Side-chain substitutions in a minibinder against a YdcF family protein

The surface covered by the binder on this YdcF family protein from Leptothoe spongobia had two parts. One was a helix near the target's C-terminus, with the loop leading into it, where hydrophobic side chains lay among arginines. The other was a polar, largely basic patch formed by residues earlier in the chain. All structures and effects described here were computed, and none rested on a binding measurement.

Target sequence: MSLMGRYLLISFVPIDTGEPTQAIVVLGRGKDLREARSALGVSLVKSGRAPLVFFSGKSDAPRIVKALEEQGVDTGILDGEACSRTTAENAKYTAQVLMERNIKKIILVTDIPHLLRAYLTFSGVGFQVIPHPTPFPASYSRYRRQILSLREVVSFISYGLQGYYSQ

Starting binder, 77 residues: SKEEEKYIKKLKKYLKEVKKLKKANGGKPLSLETMFLLIDPLEFAEDMEEKYEDSKNKEIKKYVKKILDAVDNFMKN

A model of the two together, with the target as the first chain:
Amino acid sequence: MSLMGRYLLISFVPIDTGEPTQAIVVLGRGKDLREARSALGVSLVKSGRAPLVFFSGKSDAPRIVKALEEQGVDTGILDGEACSRTTAENAKYTAQVLMERNIKKIILVTDIPHLLRAYLTFSGVGFQVIPHPTPFPASYSRYRRQILSLREVVSFISYGLQGYYSQ
Amino acid sequence: SKEEEKYIKKLKKYLKEVKKLKKANGGKPLSLETMFLLIDPLEFAEDMEEKYEDSKNKEIKKYVKKILDAVDNFMKN
Repeated sequence: MSLMGRYLLISFVPIDTGEPTQAIVVLGRGKDLREARSALGVSLVKSGRAPLVFFSGKSDAPRIVKALEEQGVDTGILDGEACSRTTAENAKYTAQVLMERNIKKIILVTDIPHLLRAYLTFSGVGFQVIPHPTPFPASYSRYRRQILSLREVVSFISYGLQGYYSQ
Repeated sequence: SKEEEKYIKKLKKYLKEVKKLKKANGGKPLSLETMFLLIDPLEFAEDMEEKYEDSKNKEIKKYVKKILDAVDNFMKN
């Protein structure tokens, strides 16, 4: 069920084919795998996928940016916003910062069950989005993964009804 | 603080609910109904984990961990 639900959620998003973009946008998803998500974002910059990485989320973004600065990552490639608590807010505030700079083509990094809702929400505010999934933490049981995937299915439908996918 | 006391009370309530659901389930495969009932406890625990990540409040962190562990071990006897 959970594996089937994850396949259904990602079957409607484009596959990341490796082309360059203008920014890597990493969504805050909480404490678990925070370091792995931040490291992925930096590695995508280093491999030429974009010139900057943008961290979005009230809790995650300040923590990640601070940690990367302490590790000696060039602050010139780091940006973010710390106002967002929801996916709709992530898209809104990221757009306010990045679109003013004519950044519209992005790689969007988030976990597999969140990917479809995030993709459609960011596309809905005007981004050209290349989705880039991350796995669940290995420590999460199959049952926790199933519950989280079900929550995302519910949220996906709710977002559609609230109009967050309109272009 | 009063806010923290309110959250601890809610965490204790959710832990009791998760334990009750686990006992009633008795190790059977997770039904859709049971998964729906676990969404709110799991979400609240994750919210409190994030909100109190840098806090010294060990009681909140204790109950958050208990809920997350109970969900992760839900099918264990």

At the start, the binder's second helix laid nonpolar side chains against the target's Ile147, Leu148 and Leu150. Acidic residues further along that helix and in the following loop faced the target's Arg144, Arg151, Arg34 and Arg63, while the third helix and tail met the target's Ser141, Tyr143 and Arg144. Each round altered the best design so far and was judged against it.

Round 1 tried L30F, which was predicted to be helpful. In the loop before the binder's second helix, Leu30 had rested against the target's Tyr143 and Ile147. Phe30 kept those neighbours and also reached the target's Gln146, suggesting that a broad aromatic ring covered this end of the target helix more fully. The substitution was kept.

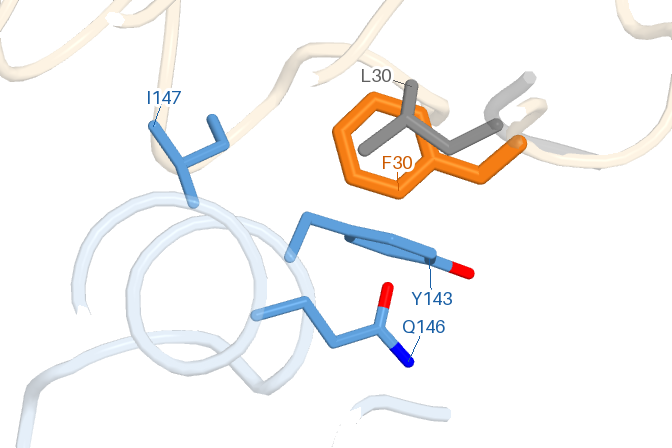
L30F is shown with the old side chain in gray, the new one in orange, and the target's Tyr143, Gln146 and Ile147 in blue. These views use one predicted model apiece and draw its polar contacts as dashes; the text follows the consensus of the predictions, so the two can differ.

With D54W in round 2, predicted affinity was far lower. Asp54, in the loop after the binder's second helix, had formed a salt bridge with the target's Arg63. The tryptophan variant could not be placed reliably on the target, so lost charge and added bulk both remained possible causes. Asp54 stayed.

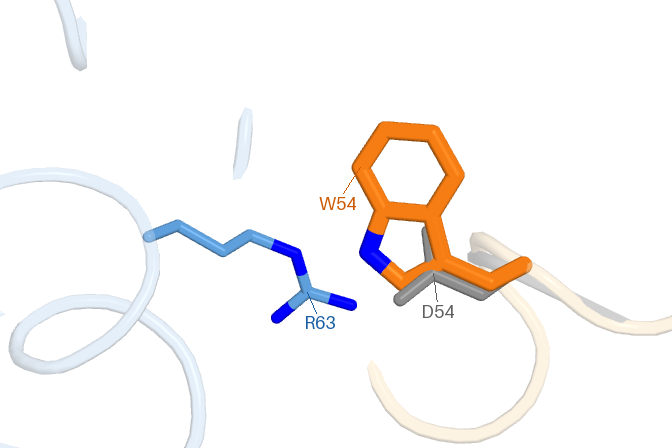
D54W is shown beside the target's Arg63.

Round 3 introduced E50A/D54E, and the modelled interaction got much weaker. The binder's Glu50, in the second helix, had hydrogen-bonded to the target's Ser59, which alanine only grazed. Glu54 preserved the salt bridge to the target's Arg63, yet the binder's distant Asp72 lost backbone-mediated hydrogen bonds with the target's Ser141. The binder may have shifted as a whole, but neither substitution could be blamed alone, and both were dropped.

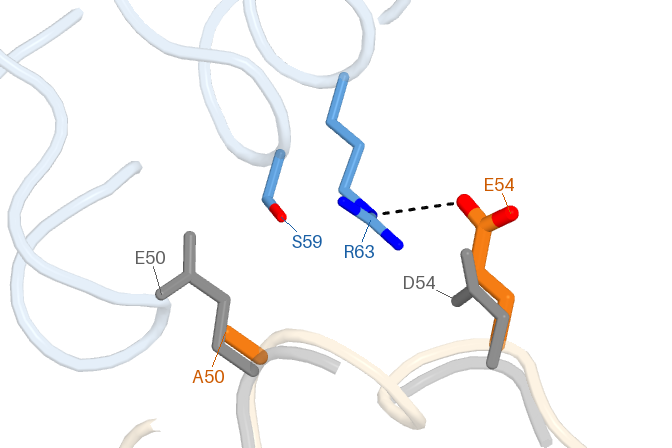
E50A/D54E appears with the target's Ser59 and Arg63.

In round 4, M35Q gave a higher predicted affinity. Met35, early in the binder's second helix, had simply leaned on the target's Gln146, whereas Gln35 formed a hydrogen bond with it. An amide of similar length probably suited this polar neighbour better than a thioether did. Gln35 joined Phe30 in the best design so far.

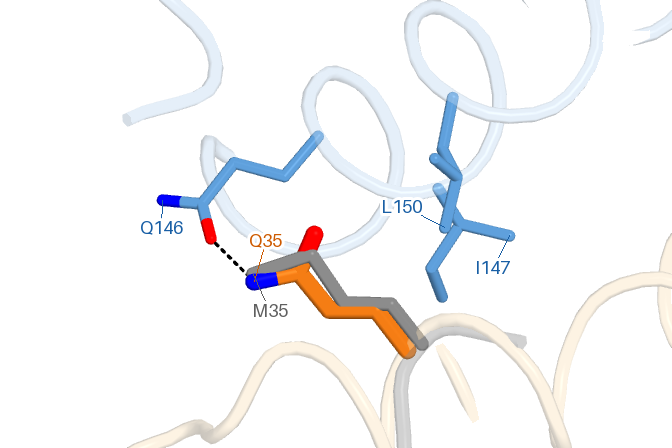
M35Q is drawn among the target's Gln146, Ile147 and Leu150.

D72F, in round 5, was predicted to be very harmful. From the binder's third helix, Asp72 had hydrogen-bonded to both the side chain and backbone of the target's Ser141 and formed a salt bridge with its Arg144. A phenyl ring could replace none of the carboxylate's polar interactions, which may explain why no credible complex emerged. It was discarded.

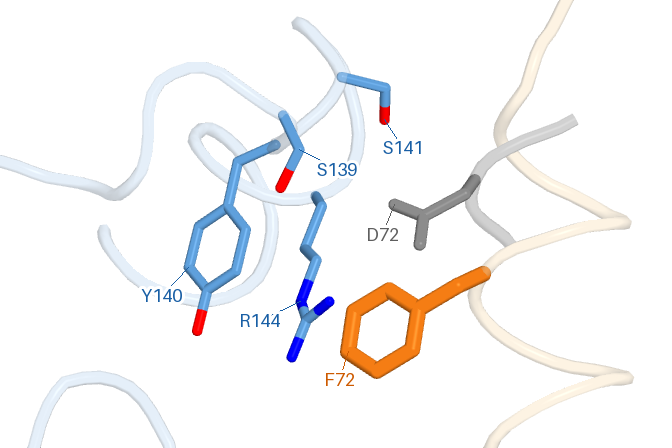
D72F is shown near the target's Ser139, Tyr140, Ser141 and Arg144.

Round 6 tested D72G at the same position, and predicted affinity was much lower. Glycine removed the side chain that had engaged the target's Ser141 and Arg144, leaving the binder's placement uncertain. Crowding could not account for this result, so the missing carboxylate was the likelier common cause, although glycine may also have loosened the helix.

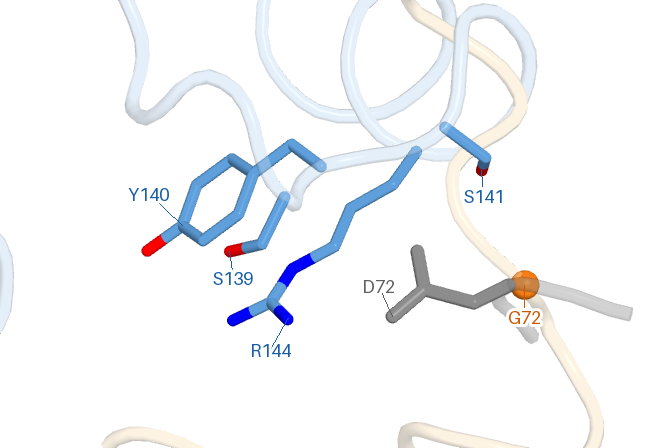
D72G appears alongside the target's Ser139, Tyr140, Ser141 and Arg144.

D72V followed in round 7, and the modelled interaction became far weaker. Valine was close to aspartate in size but offered no polar group to the target's Ser141 or Arg144, and no dependable binding arrangement was found. Large, minimal and similarly sized replacements had now fared alike, pointing to a need for aspartate's charge and hydrogen bonding. The binder retained Asp72.

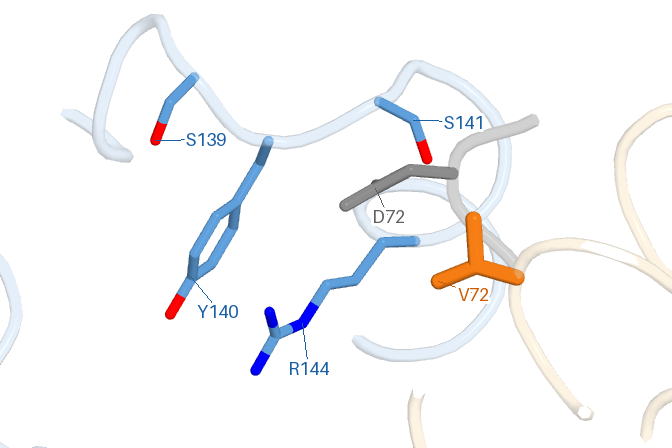
D72V is drawn with the target's Ser139, Tyr140, Ser141 and Arg144.

Round 8 brought E46R, which was predicted to be severely harmful. Glu46, in the binder's second helix, had made salt bridges to the target's Arg144 and Arg151. Reversing its charge presumably turned attraction into repulsion, although the variant yielded no trustworthy complex in which to check this. The substitution was rejected.

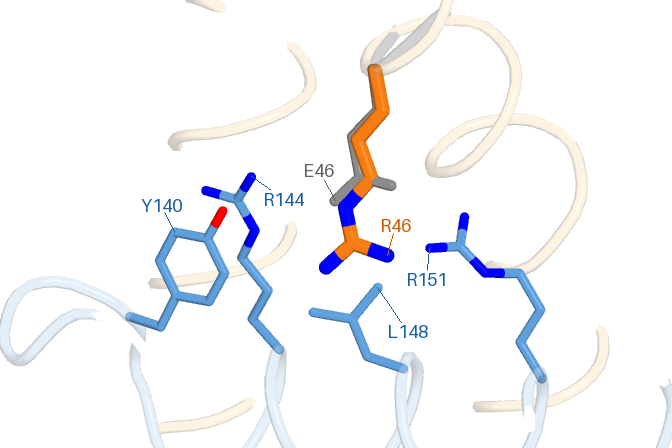
E46R is shown among the target's Tyr140, Arg144, Leu148 and Arg151.

After E43D in round 9, predicted affinity was about the same. Glu43, a helical turn before the binder's Glu46, had lain against the target's Arg151, and the shorter aspartate formed a salt bridge with it instead. Trading packing for an ion pair apparently brought no net benefit, and Glu43 remained.

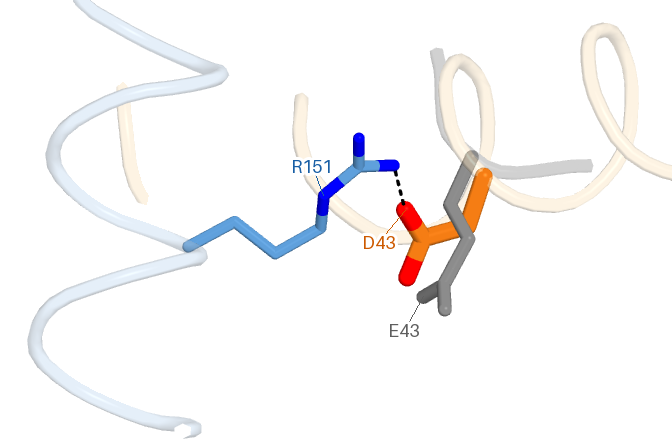
E43D appears next to the target's Arg151.

Round 10 tried L32K, and the modelled interaction got much weaker. Near the start of the binder's second helix, Leu32 had made a nonpolar contact with the target's Leu150. The lysine variant had no convincing position on the target and was set aside. A charge was probably costly at this hydrophobic spot, particularly a positive one facing an already basic target.

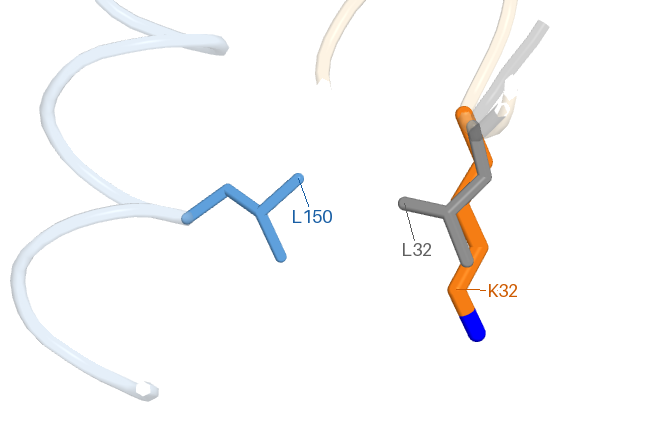
L32K is drawn beside the target's Leu150.

The pair Y7D/M75D, in round 11, was predicted to be helpful. Position 7, in the binder's first helix, had no lasting contact with the target before or after. In the tail, Asp75 kept methionine's contact with the target's Tyr143 and added a hydrogen bond to it. The binder's Phe74 also came to rest on that tyrosine, and its Leu32 reached the target's Met1. The contacts made M75D the more obvious explanation, but both substitutions added negative charge that might complement the target, and neither was tested alone. Both were carried forward.

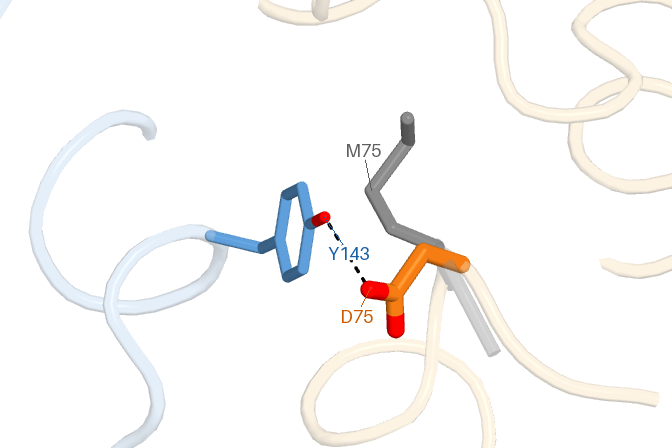
M75D is shown with the target's Tyr143.

With E53L in round 12, predicted affinity was far lower. Glu53, in the loop after the binder's second helix, had touched the target's Lys31 and formed salt bridges with its Arg34 and Arg63. Leucine had no charge to offer this basic cluster, a plausible reason why no well-defined complex was obtained. Glu53 was retained.

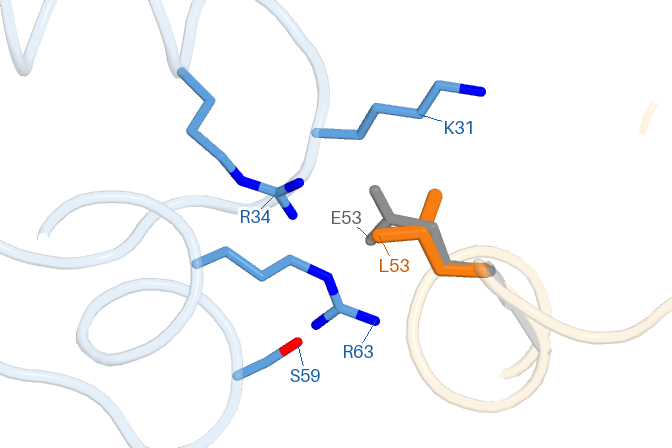
E53L appears among the target's Lys31, Arg34, Ser59 and Arg63.

Round 13 applied F30L/Q35M, restoring two starting residues, and the modelled interaction got weaker. The binder's Leu30 no longer reached the target's Gln146, and Met35 exchanged the hydrogen bond to that residue for packing against it and the target's Ile147. The contact between the binder's Leu32 and the target's Met1 also disappeared. This agreed with rounds 1 and 4, and Phe30 and Gln35 stayed.

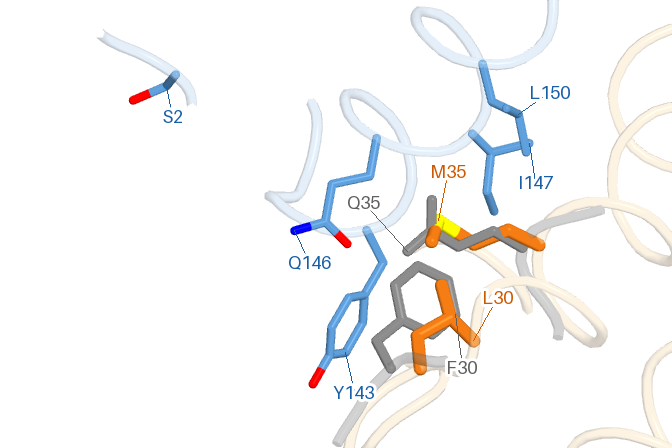
F30L/Q35M is drawn with the target's Ser2, Tyr143, Gln146, Ile147 and Leu150.

L42H, in round 14, was predicted to be very harmful. Leu42 sat midway along the binder's second helix, nestled against the target's Arg144, Ile147 and Leu148. Histidine's flat, polar ring probably fitted this largely hydrophobic site poorly, though its placement was too uncertain to show how. The leucine was kept.

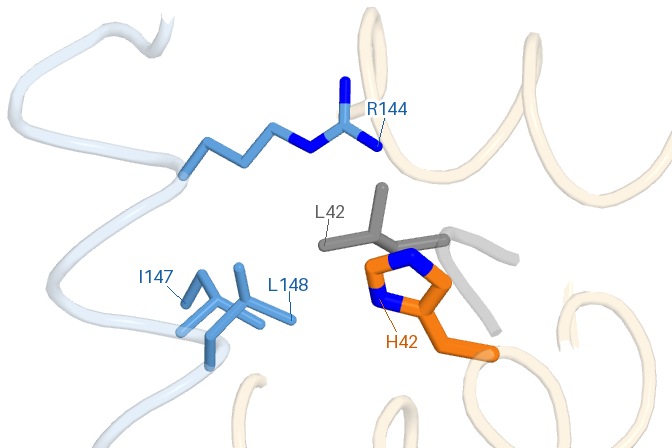
L42H is shown against the target's Arg144, Ile147 and Leu148.

In round 15, D54K gave a much lower predicted affinity. It put a positive charge where the binder's Asp54 had paired with the target's Arg63, and the complex could no longer be modelled with confidence. Together with round 2, this suggested that the salt bridge mattered, with repulsion a possible further penalty for lysine. The variant was not taken forward.

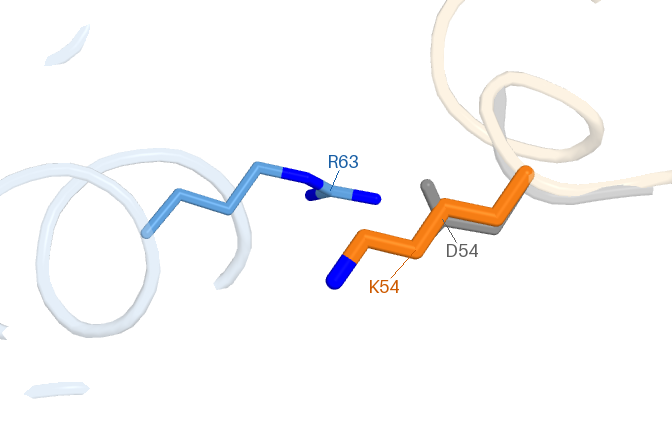
D54K appears beside the target's Arg63.

Round 16 tested E46D, which was predicted to be harmless but brought no gain. The binder's shorter Asp46 held the salt bridge to the target's Arg144 and gave up the one to its Arg151. Set beside E46R, this implied that negative charge here mattered more than reaching both arginines. The best design so far kept Glu46.

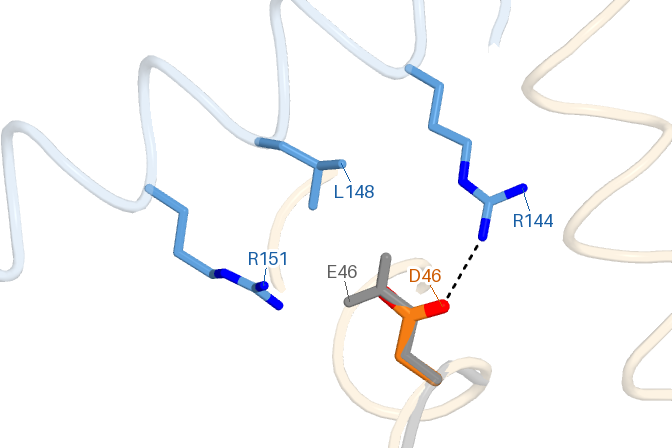
E46D is drawn near the target's Arg144, Leu148 and Arg151.

F30L/E43Q, in round 17, left the modelled interaction about as strong as before. The binder's Leu30 lost touch with the target's Gln146, its Gln35 lost the hydrogen bond to that residue, and its Leu42 came away from the target's Arg144. Meanwhile, Gln43 stayed against the target's Arg151 and gained a hydrogen bond to it. That bond may have offset the losses, but E43Q was never tried alone. Neither substitution was adopted.

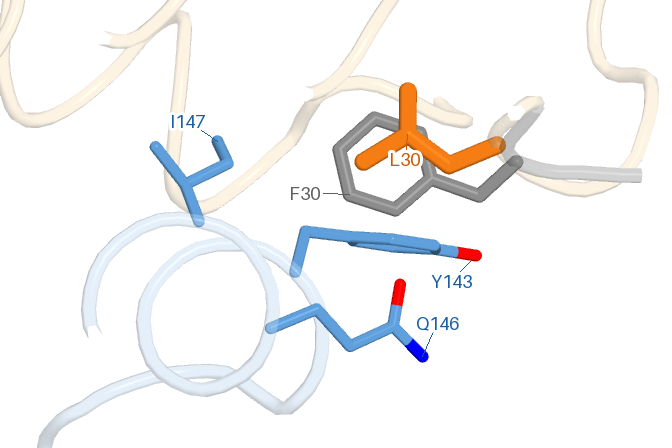
F30L is shown with the target's Tyr143, Gln146 and Ile147.

The best design overall came from round 11 and carried Y7D/L30F/M35Q/M75D. Its predicted affinity was far higher than that of the starting binder, and its interface was modelled with confidence.

Final binder: SKEEEKDIKKLKKYLKEVKKLKKANGGKPFSLETQFLLIDPLEFAEDMEEKYEDSKNKEIKKYVKKILDAVDNFDKN

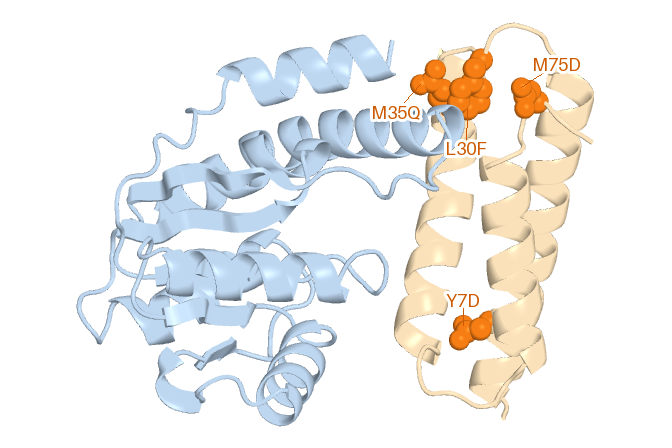
The whole final complex is shown with the target in pale blue, the binder in pale orange, and the side chains that differ from the start as orange spheres.

Overall, the predictions favored a binder with a hydrophobic strip along the target helix and acidic side chains facing the surrounding arginines. Within the strip, they favored leucine at binder position 42, against the target's Ile147 and Leu148, and at position 32, against its Leu150. The binder's Phe36, Leu38 and Ile39 completed this surface but were never varied. Around the target's Tyr143 and Gln146, the preferred binder residues were an aromatic ring at 30 and a hydrogen-bonding amide at 35, with aspartate at 75 supported only in combination with Asp7.

The predicted polar anchors were the binder's Asp72 for the target's Ser141 and Arg144, either acid at 46 for its Arg144, and the binder's Glu53 and Asp54 for the patch around its Arg63. Binder position 43 was more tolerant, accepting aspartate and, alongside F30L, glutamine. The changes to avoid, according to the predictions, were nonpolar or positive replacements for the acidic anchors, polar or charged replacements for Leu32 and Leu42, and the combination E50A/D54E.